How does a small helical protein hold on to a surface made largely of loops? This site on the bacterial arsenate reductase ArsC mixes prolines and other nonpolar side chains with exposed backbone and charges of both signs. A binder has to cover the greasy parts while compensating the polar groups for the water it displaces.

Target sequence: MKEKIKIAFVCVHNSCRSQMAEAIAKLIAADSFEAYSAGVEIKQLNQEAVAVIHELYGVDMNQSQKSKLISDIPPVDIVVTMGCNVDCPYLPCRYREDWGLEDPTGKDKTEFIKTAELIENKLRDLKDRIKSGKLKI

Starting minibinder, 73 residues: NMSLAEKLKYFLGYYAYYRKKVAEGKTEIADKIRKQLVHYAKMIIEDYEGAKGEDALDLDIIREVLAILKALQ

Co-folded model of the target and the binder:
């Protein structure tokens, strides 16, 4: 039996973007990925992100997820950084990429929706690159 | 498609982070990171052994990873 690819979504606080990515990956990419998220400085889950993910996907992140340190997740194959720079942790992996997402924290609901749509598109693209053999893990 | 050199870069960065947690006295966090580093070191070595070994730089990289792996155990 082949083991699923482990993927970690990483930002500084693991409160918004990376949590949204974990939730969406678990919903739309569970066939490809075992999804995790983590950060360097734990903060509470962003409740605007919780609300938008629930509205768009029917998932309650308060029940299914929590902010975690990079030391709390298992070793992973893929690391995706959400758009952090010098503050992003140097978590080892077989492959990494940065999605360059703006932090929607403190902005309008439309920015959270936009972030969710970008995450979904990038997940589908990443899945396609792996499935086609363009990216080998 | 990370090169061995790129894998080493992130491995060394995480090793530095481990050393920082040790210096701060955060033993539980440091021990979790140490276990992750052992896994990643073995992964890097496995990936090197699976390749045909086309680059002399790769051998220097593996020596450094092995030295750190020894220090972590």
């Amino acid at each position: 039996m082949k083991e699923k690819i482990k993927i970690a979504f990483v930002c500084v606080h693991n409160s918004c973007r990376s949590q949204m990515a974990e939730a969406i990956a678990k919903l739309i990419a569970a066939d490809s990925f075992e999804a995790y998220s983590a950060g360097v400085e734990i903060k509470q889950l962003n409740q605007e992100a919780v609300a938008v993910i629930h509205e768009l996907y029917g998932v309650d992140m308060n029940q299914s997820q929590k902010s975690k340190l990079i030391s709390d997740i298992p070793p992973v194959d893929i690391v995706v950084t959400m758009g952090c720079n010098v503050d992003c942790p140097y978590l080892p992996c077989r492959y990494r990429e940065d999605w360059g997402l703006e932090d929607p924290t403190g902005k309008d609901k439309t920015e959270f929706i936009k972030t969710a749509e970008l995450i979904e598109n990038k997940l589908r693209d990443l899945k396609d690159r792996i499935k086609s053999g363009k990216l080998k893990i | 498609n990370m090169s061995l050199a790129e894998k080493l870069k992130y491995f060394l960065g995480y090793y530095a982070y481990y050393r920082k947690k040790v210096a701060e006295g955060k033993t539980e966090i440091a021990d979790k990171i140490r276990k992750q580093l052992v896994h990643y070191a073995k992964m890097i070595i496995e990936d090197y052994e699976g390749a045909k070994g086309e680059d002399a730089l790769d051998l220097d990289i593996i020596r450094e990873v092995l030295a750190i792996l020894k220090a972590l155990q």

All structures and binding effects here come from a computer model's assessment of the interface, not from measurement.

At the start, the binder's first helix lays Y10, Y14 and Y17 across a patch that includes target I70, Y90, L91 and P92. On its second helix, Q36 and Y40 hydrogen-bond to the target backbone, while K32 and D47 form salt bridges with target D72 and R94. Each mutant is built from and compared with the baseline, the best design so far. Mutations are always in the binder.

What happens when N1E is combined with Y14P?

Result: The predicted effect is strongly negative. Binder N1 only grazes the target, whereas Y14 rests on target I70, Y90, L91 and P92. The mutant has no reliable placement, plausibly because proline removes that ring and disrupts the helix's backbone hydrogen bonding.

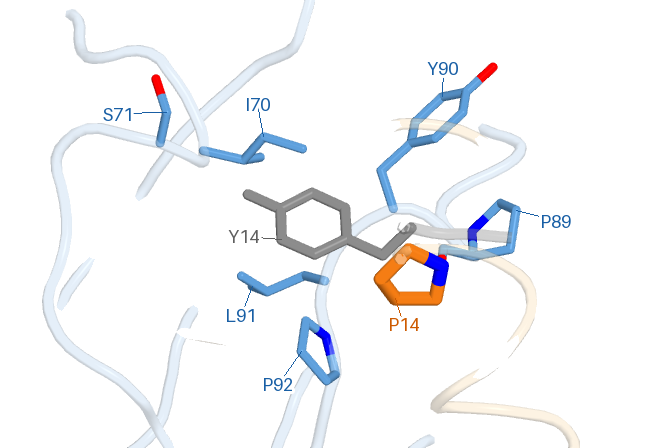
Y14P near target I70, Y90, L91 and P92, with the old side chain gray, the new one orange and target residues blue. Here and below, any dashes link polar atoms that lie close in one sampled model; the text follows the consensus of the predictions, so the two can differ.

How does the binder respond to two smaller polar side chains, Y10D and H39S?

Result: The predicted effect is neutral, and the baseline stands. Binder D10 keeps contact with target Y90 and forms a salt bridge with R96, while binder S39 still meets target P75. Binder Y40 loses its hydrogen bond to target V76, so gains and losses may cancel.

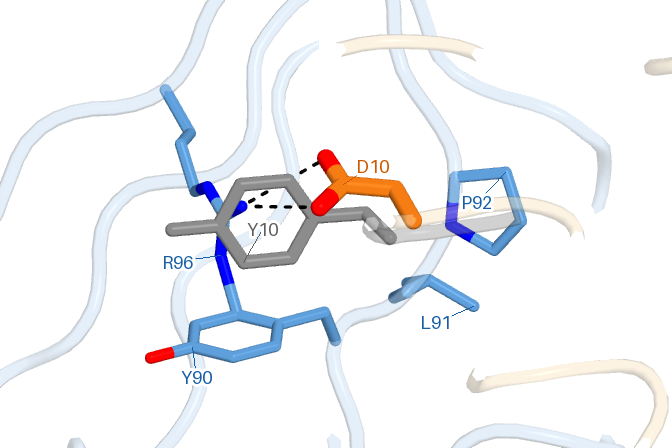
Y10D beside target Y90 and R96.

What about I33T with D47G, both on the second helix?

Result: This pair has a strongly negative predicted effect. In the baseline, binder I33 just brushes target S71 and binder D47 pairs with target R94. No dependable complex emerges for the mutant, perhaps because glycine both removes that charge and loosens the helix.

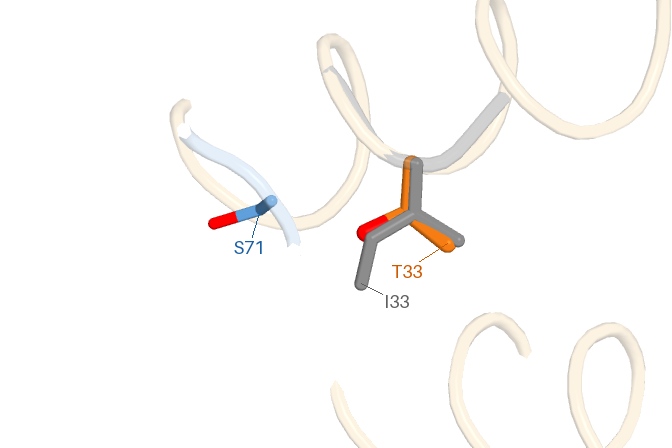
I33T near target S71, overlaid on the baseline pose.

Suppose the mutations are G13T and Y40E: what follows?

Result: The predicted effect is negative and large. Binder Y40 ordinarily covers target P75 and P92 and bonds to the backbone of V76 and P92. The mutant cannot be placed with confidence. Glutamate may suit those prolines poorly, and threonine may crowd the spot where binder G13 skims target Y90.

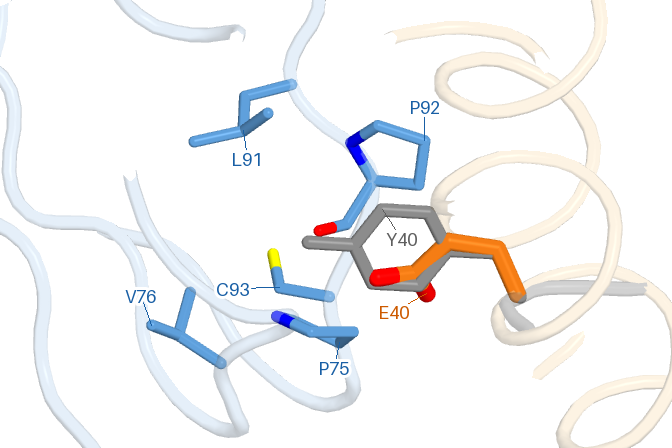
Y40E among target P75, V76 and P92, overlaid on the baseline pose.

And at the same positions, what do G13E and Y40L do?

Result: Again the predicted effect is strongly negative, with no trustworthy pose. Leucine is nonpolar but lacks tyrosine's reach and hydroxyl. Since both mutants also replace binder G13, crowding near target Y90 could equally explain them.

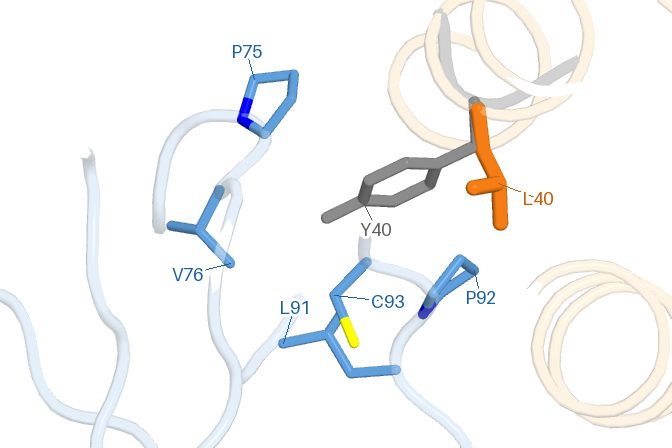
Y40L among target P75, V76 and P92, overlaid on the baseline pose.

What comes of reducing polarity with Y10F and Q36M?

Result: A large negative effect is predicted, and the binding geometry becomes uncertain. Phenylalanine retains the ring that lies on target Y90 and R96, but methionine cannot reproduce glutamine's hydrogen bonds to the backbone of target I70 and I73. That makes Q36M the likelier cause, though it is not isolated.

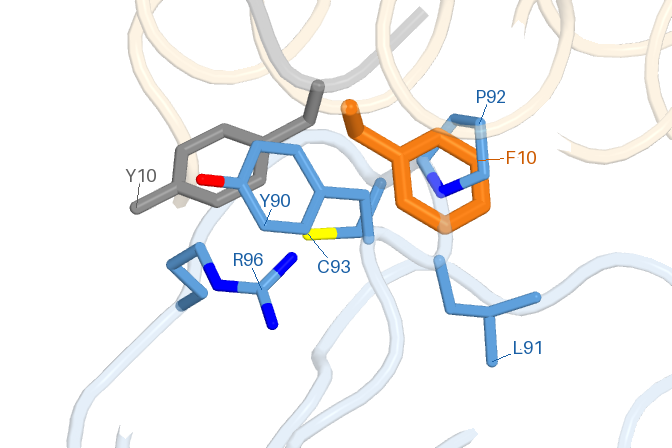
Y10F near target Y90 and R96, overlaid on the baseline pose.

How does Y10D fare when its partner is K7R?

Result: The predicted effect is positive, and this mutant becomes the baseline. Where binder K7 scarcely reaches the target, R7 hydrogen-bonds to the backbone of target C93 and lies against R94, despite their like charges. Binder D10 pairs with target R96, although binder Y40 loses its backbone hydrogen bonds. Because Y10D is neutral alongside H39S, arginine's long reach and flat end group probably contribute.

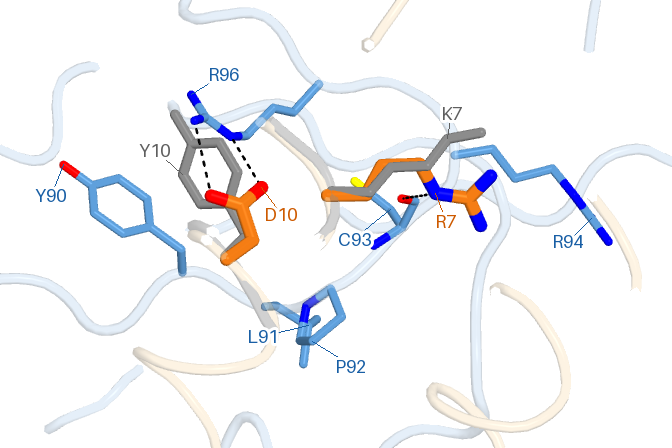
Y10D and K7R with target Y90, C93, R94 and R96.

With R7 and D10 carried forward, what do N1G and Y14G bring?

Result: They bring a strongly negative predicted effect. Binder position 1 stays marginal, but G14 gives up tyrosine's packing on target I70, L91 and P92 and merely grazes Y90. An uncovered nonpolar patch and a more flexible helix are plausible costs.

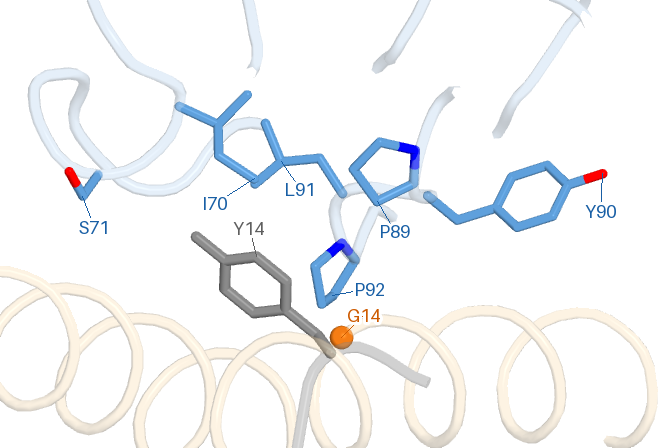
Y14G facing target I70, Y90, L91 and P92.

What would you expect from the conservative pair Y14F and K32R?

Result: The predicted effect is negative. Binder F14 keeps the same nonpolar partners and R32 keeps the salt bridge to target D72, while binder Y40 slips off target L91. Such similar contacts leave the decline largely unexplained.

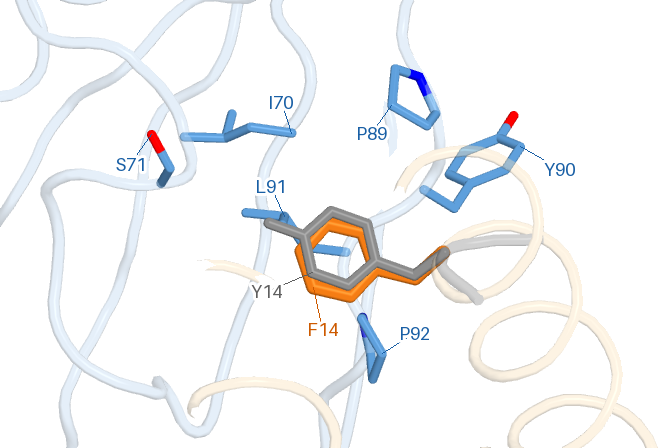
Y14F facing target I70, L91 and P92.

How about a larger ring and an amide, Y14W and D47N?

Result: Here the predicted effect is sharply negative, and the model finds no convincing arrangement. Tryptophan may be too bulky for tyrosine's place on target I70, L91 and P92, and uncharged asparagine cannot keep the salt bridge to target R94. Either could be responsible.

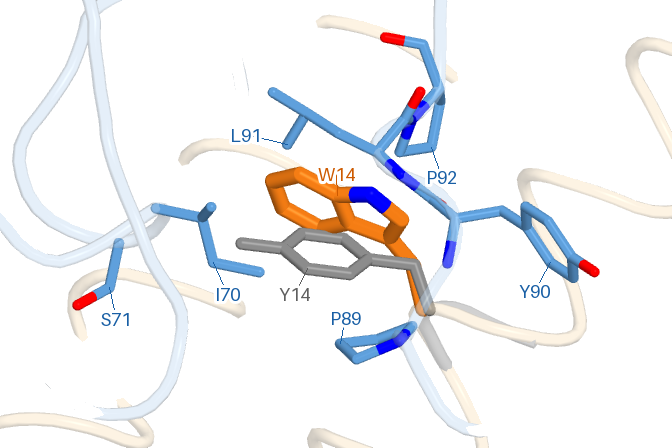
Y14W near target I70, L91 and P92, overlaid on the baseline pose.

Where do R7Q and H39S take the design?

Result: Their predicted effect is negative. Binder Q7 loses the hydrogen bond to target C93 and the packing on R94, while binder S39 hardly reaches target P75. Since H39S also appears in a neutral mutant, suspicion falls mainly on position 7.

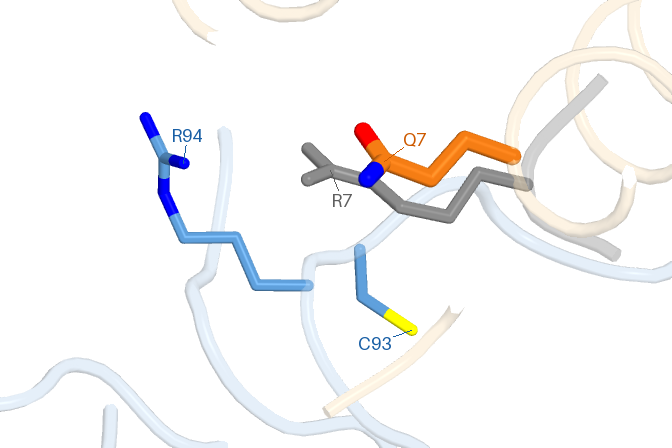
R7Q beside target C93 and R94.

What if the mutant carries D10P and A51E?

Result: A negative effect is predicted. Binder P10 forfeits the salt bridge to target R96 and only skims Y90, L91 and P92, while binder position 51 has no lasting contact before or after. Binder Y40 regains its backbone hydrogen bonds, which apparently cannot offset the lost charge pair or a proline in the helix.

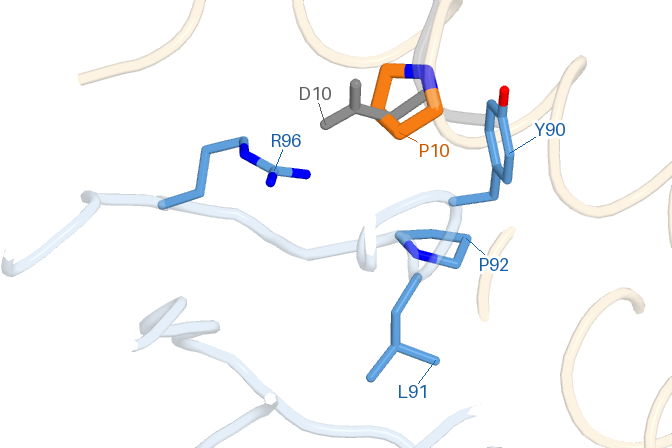
D10P near target Y90, L91, P92 and R96.

What happens when one tyrosine is added and another removed, with R7Y and Y14I?

Result: The predicted effect is strongly negative. Binder Y7 still lies on target R94 but lacks the bond to C93, and binder I14 contacts target Y90 in place of I70. Binder Q36 also loses its bond to target I73, suggesting a weakened hold on that whole stretch.

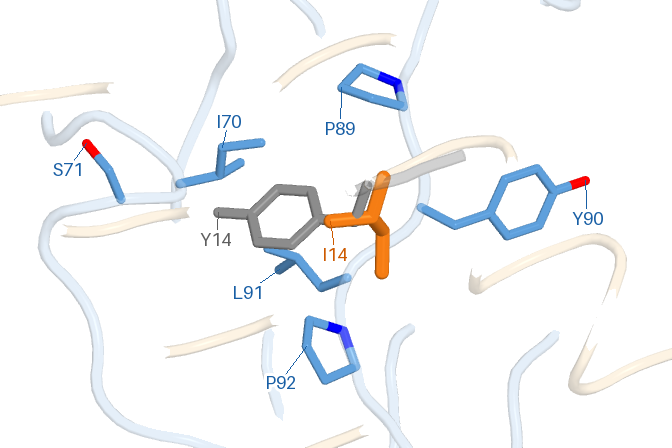
Y14I among target I70, Y90, L91 and P92.

How do Y14V and H39W, one smaller and one larger, compare with the baseline?

Result: The predicted effect is negative by a wide margin. Binder V14 also misses target I70, so short branched side chains may be unable to span this patch. Binder W39 adds target P92 to its contact with P75, but binder M2 leaves target R94 and R96, and binder R7 loses its backbone bond.

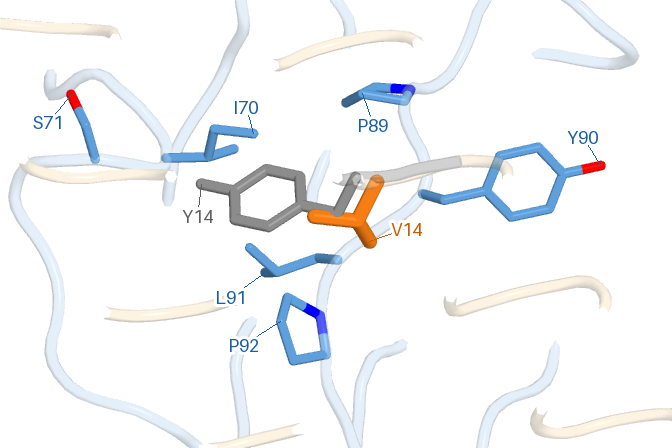
Y14V among target I70, Y90, L91 and P92.

What does Y14I do in company with Y17K?

Result: Together they have a strongly negative predicted effect, with no credible docking. In the baseline both tyrosines touch target I70, and binder Y17 also covers target P89. Replacing both rings probably strips the first helix of much of its nonpolar footing.

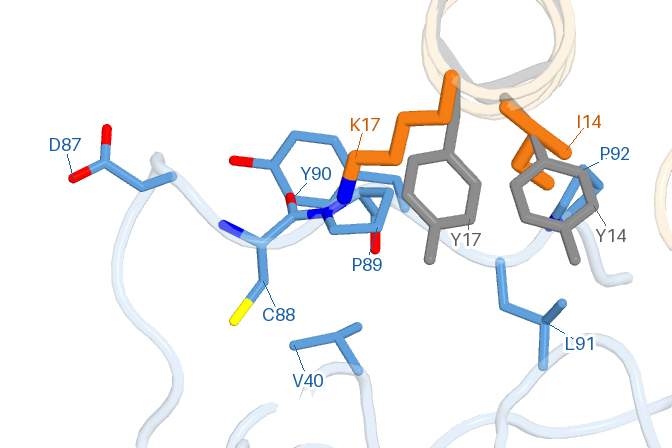
Y14I and Y17K near target P89, Y90, L91 and P92, overlaid on the baseline pose.

Back on the second helix, what follows from Q36V and Y40T?

Result: The predicted effect is negative. Binder V36 exchanges hydrogen bonds to target I70 and I73 for packing on P75, while binder T40 holds target P92 but loses P75 and L91. These shorter side chains seem to replace only part of what is lost.

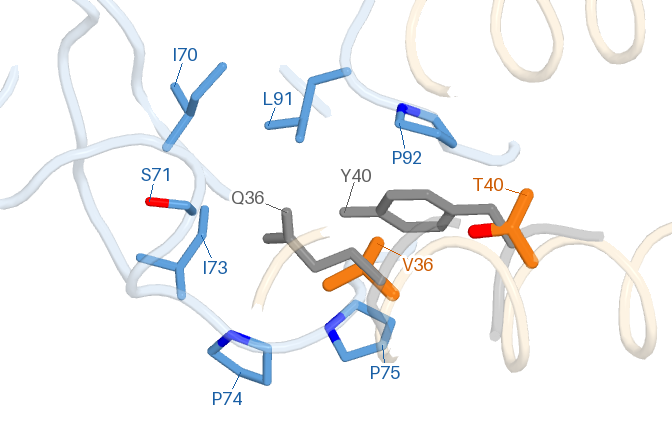
Q36V and Y40T with target I70, I73, P75 and P92.

What is your guess for R7H with R19K?

Result: The predicted effect is essentially nil, so the baseline is kept. Binder position 19 makes no sustained contact either way. Binder H7 lacks the bond to target C93 but, unlike Q7, stays against target R94, hinting that this packing matters more than the bond.

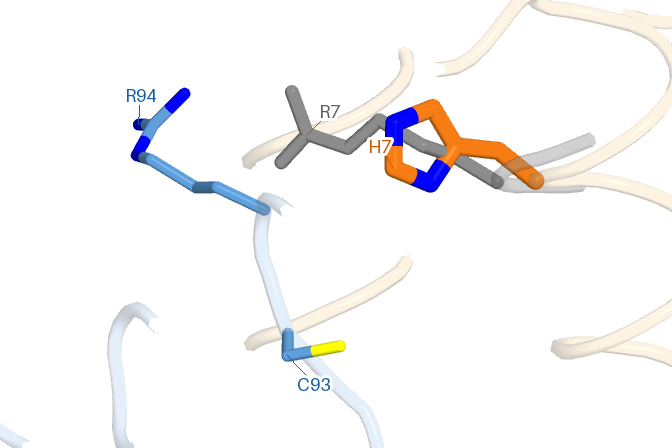
R7H beside target C93 and R94.

How does H39S behave when paired with M43R?

Result: The predicted effect is positive, and both mutations enter the baseline. Binder M43 rests only on target R94; R43 keeps that contact despite the like charge, reaches target P75, hydrogen-bonds to the backbone of V76 and forms a salt bridge with D77. Binder S39 loosens its contact with target P75, so arginine is the more plausible source of the gain.

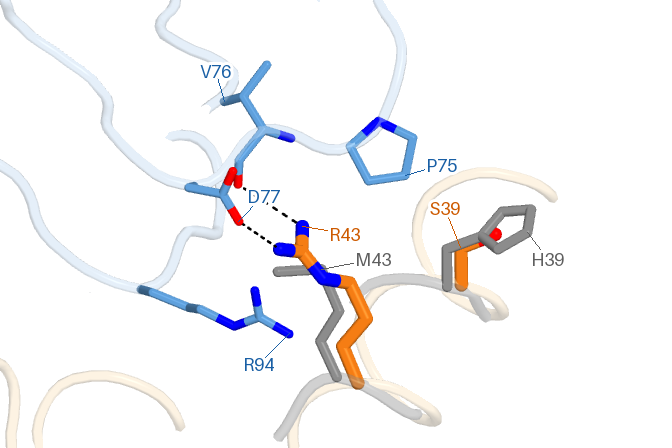
M43R and H39S with target P75, V76, D77 and R94.

On this baseline, what do R7K and I29Q do?

Result: They have a negative predicted effect. Binder K7 retains the charge but loses the packing on target R94 and the bond to C93, while binder Q29 only brushes target L69, where isoleucine sits snugly. Either loss could account for the decline.

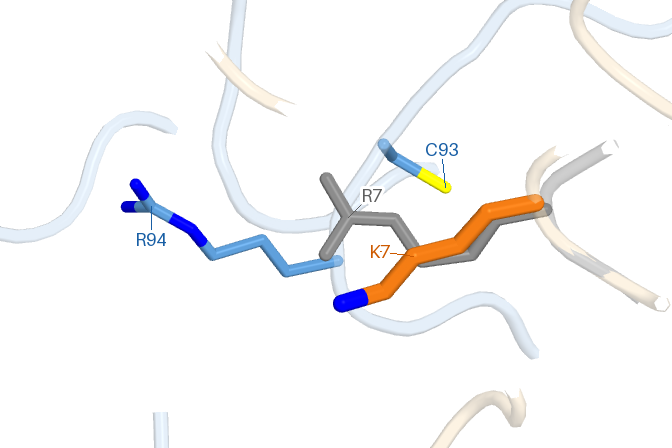
R7K beside target C93 and R94.

The best design of the series therefore carries K7R, Y10D, H39S and M43R. Its predicted binding ranks far above that of the start, and its interface is modelled with confidence.

Final sequence: NMSLAERLKDFLGYYAYYRKKVAEGKTEIADKIRKQLVSYAKRIIEDYEGAKGEDALDLDIIREVLAILKALQ

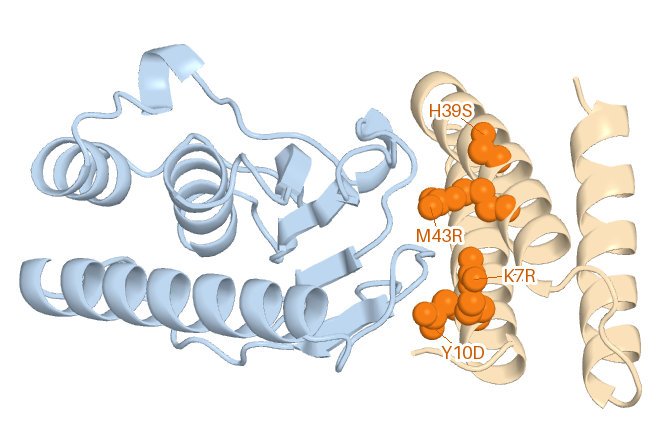
The final complex, with the target pale blue, the binder pale orange and side chains that differ from the start as orange spheres.

So what does this target want from a binder? The mutations come in pairs, so preferences at single positions remain inferences. The predictions favor an aromatic core, with binder Y14 and Y17 over target I70 and P89, and binder Y14 and Y40 sharing target L91 and P92. Beside them, they favor a glutamine at binder position 36 to satisfy the backbone of target I70 and I73, and possibly a nonpolar residue at binder position 29 against target L69.

Around that core, the predictions favor complementary charges: binder D10 with target R96, K32 with target D72, R43 with target D77 and D47 with target R94. Binder position 7 appears to suit arginine or histidine lying against target R94, and position 39 can be small. The predictions argue against proline or new glycine in the contact helices, replacing the tyrosines at binder positions 14 and 40, and removing the amide at 36 or the charge at 47. With less certainty, they also discourage added bulk at binder G13.